The binder covered a mixed surface on prophage pi1 protein 39 from Leuconostoc, where strands bearing basic side chains lay beside loops bearing hydrophobic ones. The starting design was a helical minibinder of 73 residues. All structures and binding outcomes described here were predicted computationally rather than measured.

Target sequence: MNDKYKPTDFNKRAVFGAFEIIEDDIGNQKQGDFKGEFTRHYKTTKRTFEQEYSVQATKYEDTTTIVVRHGKPISDQWIVKLADGNFYEIVTISPDDSNNVITYDFVTIKRKKD

Starting design: MTPKEEAIKIAYQIADSYIKMAKSLGKEERDDALERGVYALGFLAEQYIKRYGYDEEVVKVIKEQLEKVDANQ

Predicted structure:
């Protein structure tokens, strides 16, 4: 068992899914409702000041990484709704390659601007 | 019944119980119940290994039951 993470550390819900695309009467496409595919419990991680500085002006600027249990494949094209009610785009997914019974994925996300 | 046989039996029982409970739930509650089943199987493996040491068959069966539970999400 991975001693670094305890089940009780994962007490918040992350909903993975996508927004529907709807078409108005004149053919314009717009964002519809968020449709969740599945839910995972997660915890957040935090960068040091040095790490945050090193990612400035890269695609990793203003990103955070959440930890979720490894399970169903996660699409990097999905949107993640976190417990704060905000939506996030997935930047990268880094799987845990260990042979532990329970393993974890590290999902780097960036807040989706309205 | 040996501890190994007992652990394997319990693994099947955990998976079956959580899958049955989950089928009666809406999608969000179903995912929560199945996640709890996965952690229960993880705990079973942890306790077995602590008490009796690593056993390839016990771990294999628990992982198989974990995948079965996970497939129901």
């Amino acid at each position: 068992m991975n001693d670094k993470y305890k089940p009780t550390d994962f007490n918040k819900r992350a909903v993975f899914g996508a927004f529907e695309i709807i078409e108005d009467d004149i053919g314009n496409q717009k964002q519809g409702d968020f449709k969740g595919e599945f839910t995972r419990h997660y915890k957040t991680t935090k960068r040091t000041f040095e790490q945050e500085y090193s990612v400035q002006a890269t695609k990793y600027e203003d990103t955070t990484t959440i930890v979720v249990r490894h399970g169903k494949p996660i699409s990097d094209q999905w949107i993640v709704k976190l417990a704060d009610g905000n939506f996030y785009e997935i930047v990268t997914i880094s799987p845990d390659d260990s042979n532990n019974v329970i393993t974890y994925d590290f999902v780097t996300i960036k807040r989706k601007k309205d | 019944m040996t501890p190994k046989e007992e652990a394997i039996k319990i693994a099947y029982q955990i998976a079956d119980s959580y899958i049955k409970m989950a089928k009666s739930l809406g999608k969000e509650e179903r995912d929560d119940a199945l996640e709890r089943g996965v952690y229960a199987l993880g705990f079973l493996a942890e306790q077995y290994i602590k008490r009796y040491g690593y056993d390839e068959e016990v771990v294999k069966v628990i992982k198989e039951q974990l995948e079965k539970v996970d497939a129901n999400q």

The binder's second and third helices faced the target, spanning its basic Arg13, Arg40 and Arg69 and its nonpolar Pro7, Val101 and Ile102. Each mutant was built on the best design so far and compared with it.

## Mutant 1: E35T

E35T gave a predicted loss and was dropped. Glu35, in the binder's second helix, had rested against target Arg69 and formed a salt bridge with it. The mutant could not be placed reliably on the target, possibly because threonine lacks both the charge and the reach for that pairing.

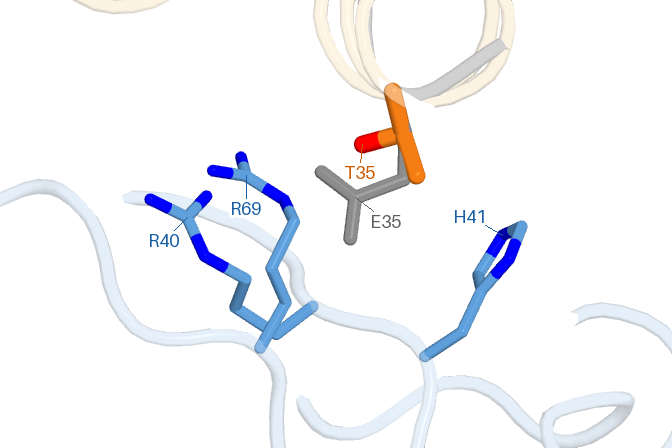
E35T overlaid on the earlier pose near target Arg40, His41 and Arg69, with the old side chain gray, the new one orange and target residues blue. Throughout, dashed lines are the polar contacts of just the one model drawn; only those that persist from model to model count as bonds in the text.

## Mutant 2: Y39W and G42A

Together, Y39W and G42A produced a predicted gain and were carried forward. In the second helix, Trp39 kept tyrosine's contacts with target Pro7, Arg69 and Ile102 and added Phe10 and Tyr104. Binder Ala42 packed against target Ile102, which glycine had only grazed. Both larger residues probably filled the nonpolar surface better, although their contributions were not separated.

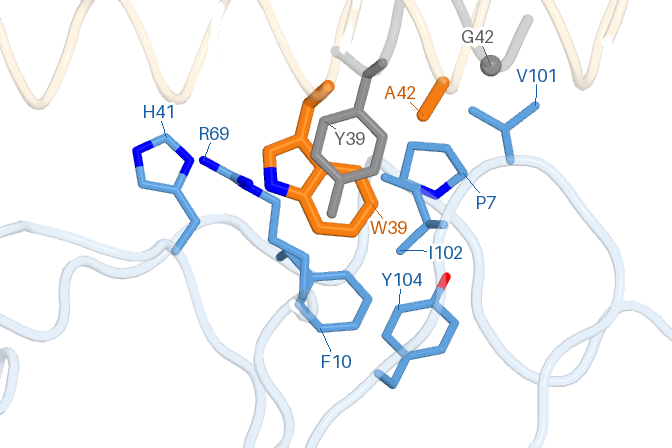
Y39W and G42A among target Pro7, Phe10, Arg69, Ile102 and Tyr104.

## Mutant 3: D31F and L66K

D31F with L66K led to a predicted loss. Binder Asp31 had only skimmed target residues Glu37 to Thr39, whereas Leu66, in the third helix, had lain against target Ile102. No dependable binding arrangement emerged. A charge beside that hydrophobic loop may have been costly, but the new phenylalanine could also have contributed.

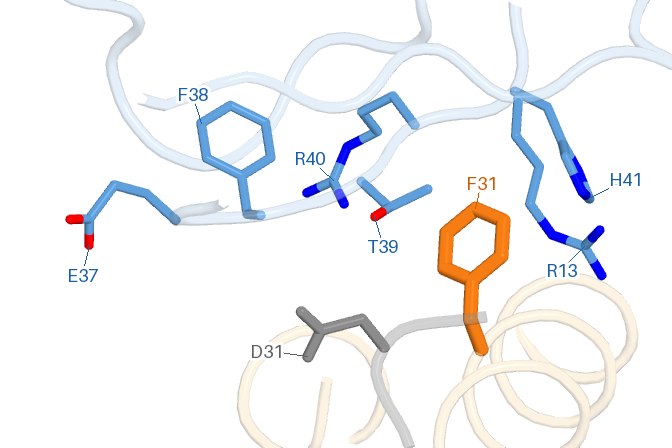
D31F beside target Glu37, Phe38 and Thr39.

## Mutant 4: D70L and Q73R

For D70L and Q73R, the predicted loss was large. Near the binder's C-terminus, Asp70 had formed salt bridges with target Arg40 and Arg69, while Gln73 had hydrogen-bonded to target Thr39, Arg40 and Lys72. The mutant's placement was uncertain. Removing an acid while adding a positive charge probably suited this basic patch poorly.

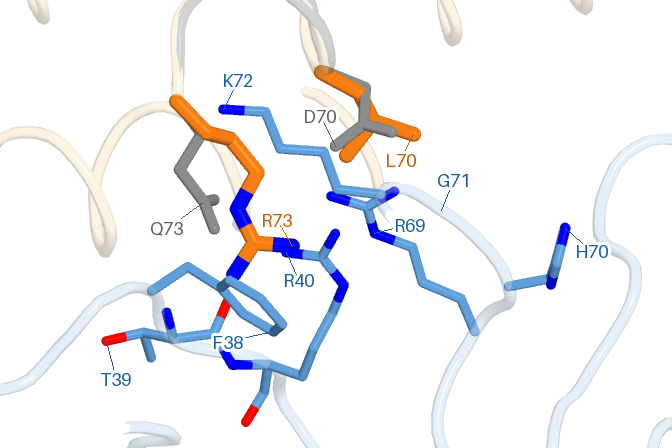
D70L and Q73R overlaid on the earlier pose near target Thr39, Arg40, Arg69 and Lys72.

## Mutant 5: K27N and E28Q

K27N and E28Q resulted in a predicted loss. Lys27, early in the second helix, had hydrogen-bonded to the backbone of target Glu37, but the shorter asparagine made no lasting contact. Binder Gln28 packed more closely on target Arg13 than glutamate had, which apparently did not compensate. Binder Lys63 also lost its bond to the backbone of target Asn100.

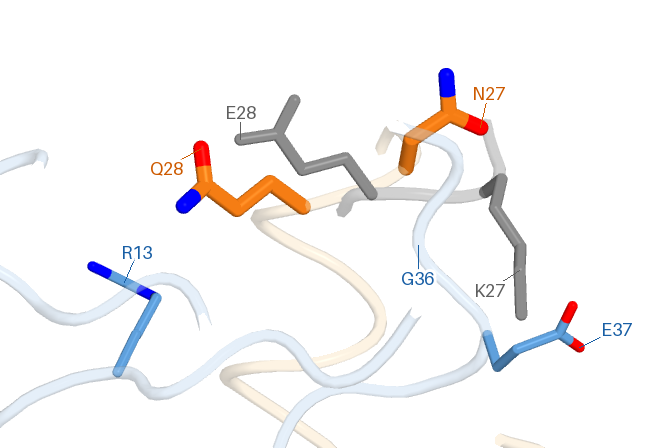
K27N and E28Q near target Arg13, Gly36 and Glu37.

## Mutant 6: E35D and D70Y

Combining E35D with D70Y brought a large predicted loss. Binder Glu35 and Asp70 had each paired with target Arg40 and Arg69, and the mutant yielded no convincing complex. Shortening one acid and replacing the other with a bulky neutral ring likely disrupted this shared charge network.

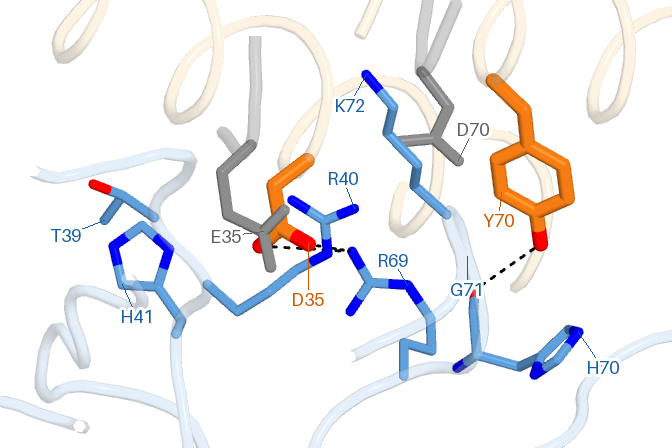
E35D and D70Y around target Arg40, His41, Arg69 and Lys72.

## Mutant 7: F43E

F43E left predicted binding essentially unchanged and was not adopted. Phenylalanine and glutamate alike only brushed target Pro7. Tolerance of such different side chains suggested that this second-helix position lay at the margin of the interface.

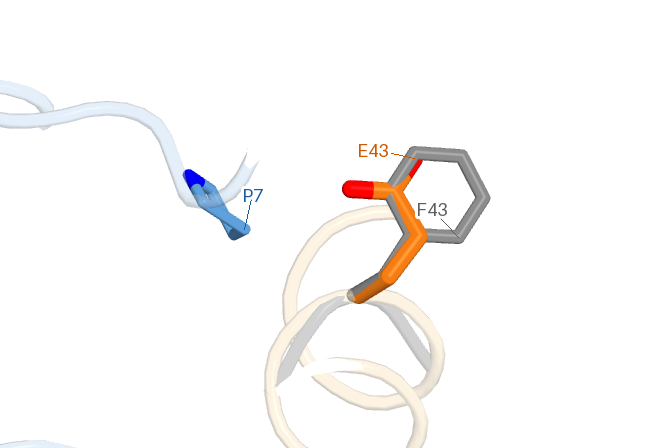
F43E next to target Pro7.

## Mutant 8: L66M

L66M delivered a large predicted gain and joined the best design so far. Leucine had contacted target Ile102, whereas methionine settled against Val101. Binder Asp70 gained a hydrogen bond to the backbone of target Lys72, although some contacts elsewhere disappeared. A flexible, unbranched hydrophobic side chain may have fitted the loop better, but the contacts did not explain the size of the gain.

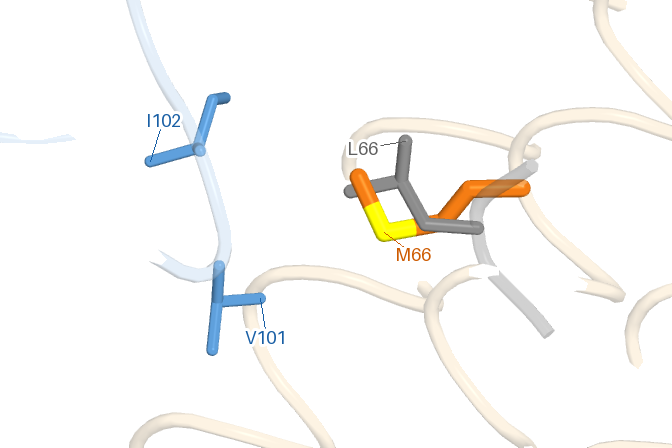
L66M beside target Val101 and Ile102.

## Mutant 9: E28D and Q73K

With E28D and Q73K came a large predicted loss. Binder Glu28 had made only marginal contact with target Arg13, but the terminal Gln73 had rested on target Phe38 and hydrogen-bonded to Thr39 and Lys72. The mutant had no reliable placement. Lysine may have been repelled by the basic surroundings, although its effect was not isolated.

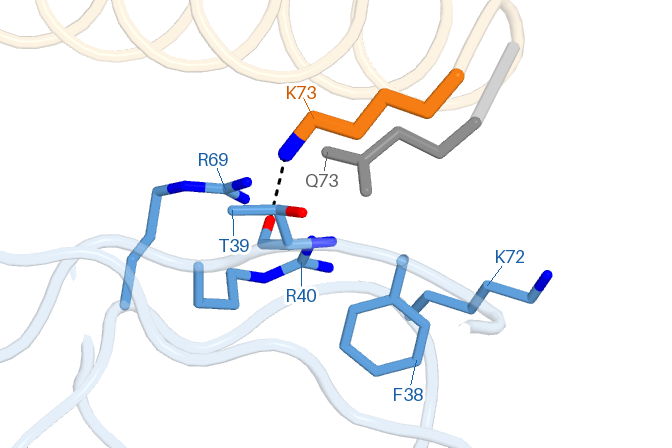
Q73K near target Phe38, Thr39, Arg40 and Lys72.

## Mutant 10: R36L and E46N

The pair R36L and E46N registered a predicted loss. Both second-helix positions made more contact: Leu36 packed against target His41, which arginine had grazed, and Asn46 brushed target Val101, where glutamate had lacked a stable partner. Binder Trp39, however, lost contact with target Arg69, which may have outweighed these additions.

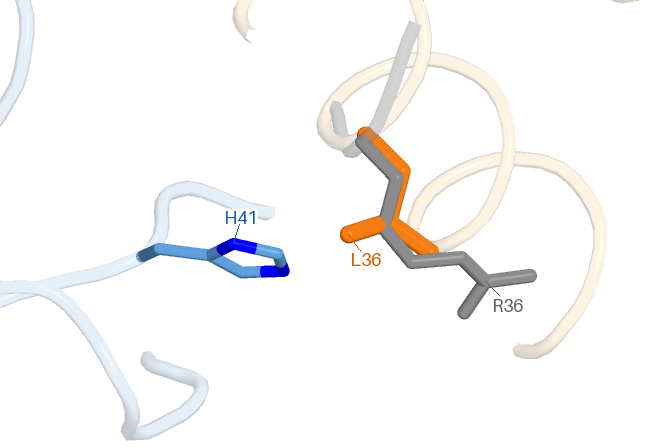
R36L next to target His41.

## Mutant 11: W39V

On its own, W39V caused a large predicted loss. The binder's tryptophan had spanned target Pro7, Phe10, Arg69 and Ile102, whereas valine reached only Pro7. Binder Glu35 also lost its hydrogen bond to the backbone of target His41. Valine appeared too small to replace the broad aromatic ring.

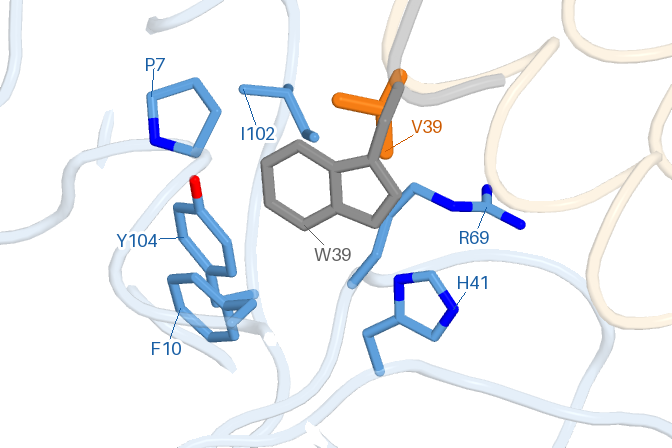
W39V among target Pro7, Phe10, Arg69 and Ile102.

## Mutant 12: E35D and E46Q

E35D, this time with E46Q, showed a large predicted loss. Binder Asp35 still engaged target His41 and Arg69 but lost glutamate's packing and salt bridge with Arg40. Binder Gln46 only skimmed target Ile102. The shorter acid seemed unable to bridge both arginines, though the substitution at position 46 may also have mattered.

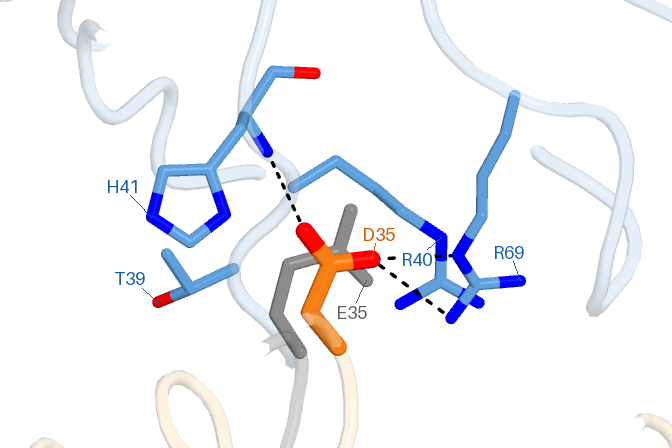
E35D beside target Arg40, His41 and Arg69.

## Mutant 13: E35H and K63L

Introducing E35H and K63L led to a large predicted loss. Binder Glu35 had linked target Arg40, His41 and Arg69, and Lys63, in the third helix, had hydrogen-bonded to the backbone of target Asn99 and Asn100. The complex became poorly defined, plausibly because histidine lacks the negative charge and leucine's side chain cannot donate hydrogen bonds.

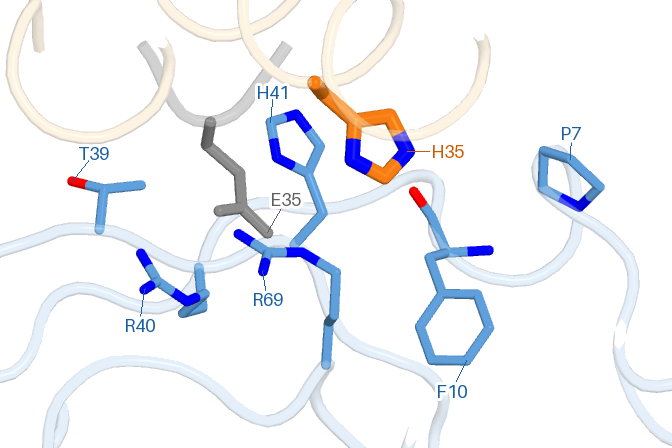
E35H near target Arg40, His41 and Arg69.

## Mutant 14: E46I

The single substitution E46I incurred a large predicted loss. Binder Glu46 had made no persistent target contact, yet the isoleucine mutant could not be positioned with confidence. The contacts did not explain this result.

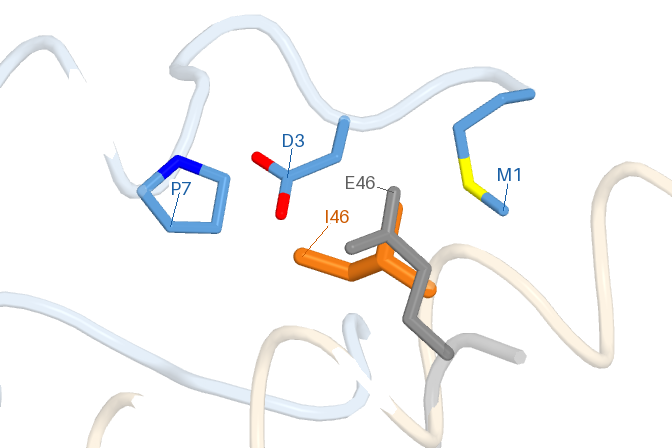
E46I with target Met1, Asp3 and Pro7.

## Mutant 15: R36I and W39F

R36I and W39F jointly gave a large predicted loss. Binder Ile36 packed against target His41, which arginine had scarcely reached, and Phe39 retained tryptophan's contacts with target Pro7, Phe10, Arg69 and Ile102. The contacts thus offered no clear cause. The smaller ring may have covered less surface, or the branched isoleucine may have suited the helix poorly.

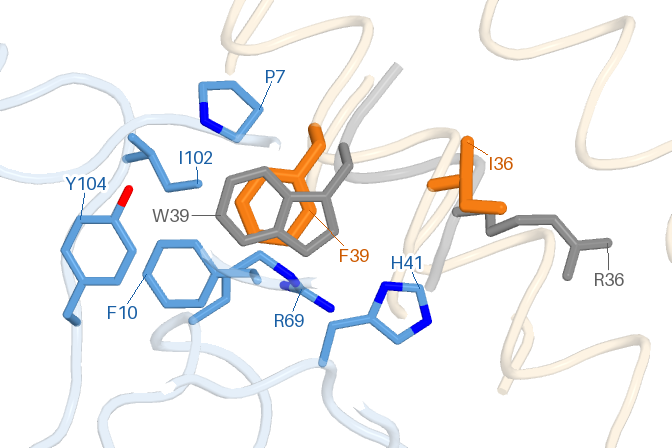
R36I and W39F among target Pro7, Phe10, His41, Arg69 and Ile102.

## Mutant 16: V38A and A45V

V38A and A45V yielded a large predicted gain and were kept. In the second helix, the smaller Ala38 still contacted target Arg69, while Val45 extended alanine's contact with target Val101 to include Ile102. Binder Ile49 now met target Val101, binder Glu46 met target Met1, and binder Trp39 exchanged target Ile102 for Tyr104. Redistributing bulk may have seated the helix better, but neither substitution was tested alone.

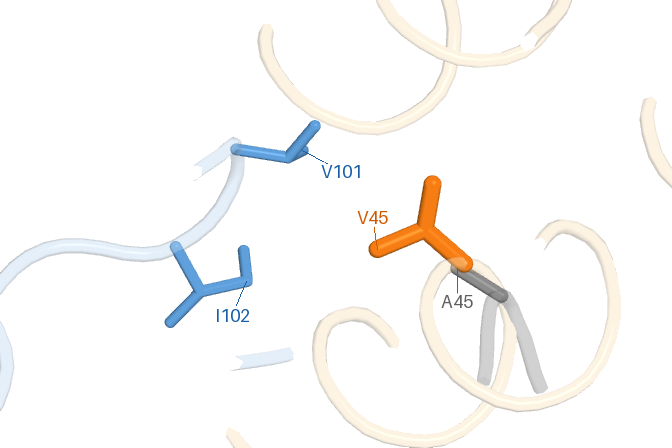
A45V beside target Val101 and Ile102.

## What the target favored

The best design overall carried V38A, Y39W, G42A, A45V and L66M, and showed a large predicted gain over the start.

Final design: MTPKEEAIKIAYQIADSYIKMAKSLGKEERDDALERGAWALAFLVEQYIKRYGYDEEVVKVIKEQMEKVDANQ

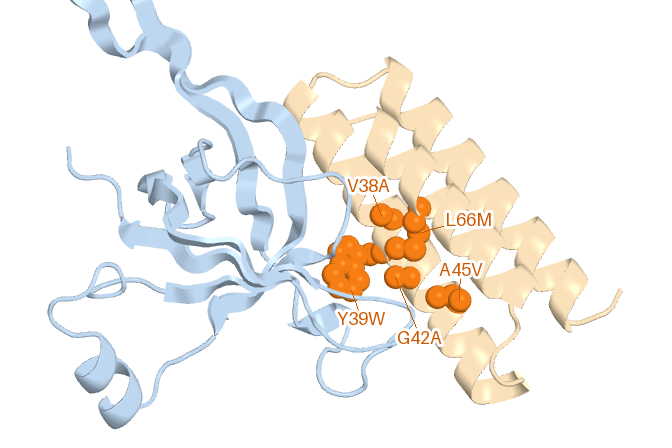
The final complex, with the target pale blue, the binder pale orange and side chains that differ from the start as orange spheres.

The predictions favored acids facing target Arg40 and Arg69, supplied by a long glutamate at binder position 35 and an aspartate at 70. They also favored a broad aromatic side chain at 39, where tryptophan finally covered target Pro7, Phe10, Arg69 and Tyr104, with a small alanine beside it at 38. Against target Val101 and Ile102, they preferred nonpolar packing from binder Ala42, Val45 and Met66, the methionine lying on Ile102 in the final model. Binder Lys27, Lys63 and Gln73 supplied hydrogen bonds to the target backbone, although each was changed only alongside another substitution.

The predictions disfavored a small residue at binder position 39, isoleucine at 46, and mutants that shortened or removed the acid at 35. On the less direct evidence of paired substitutions, they also argued against removing the acid at 70, placing positive charge at 66 or 73, and replacing Arg36 with an aliphatic residue.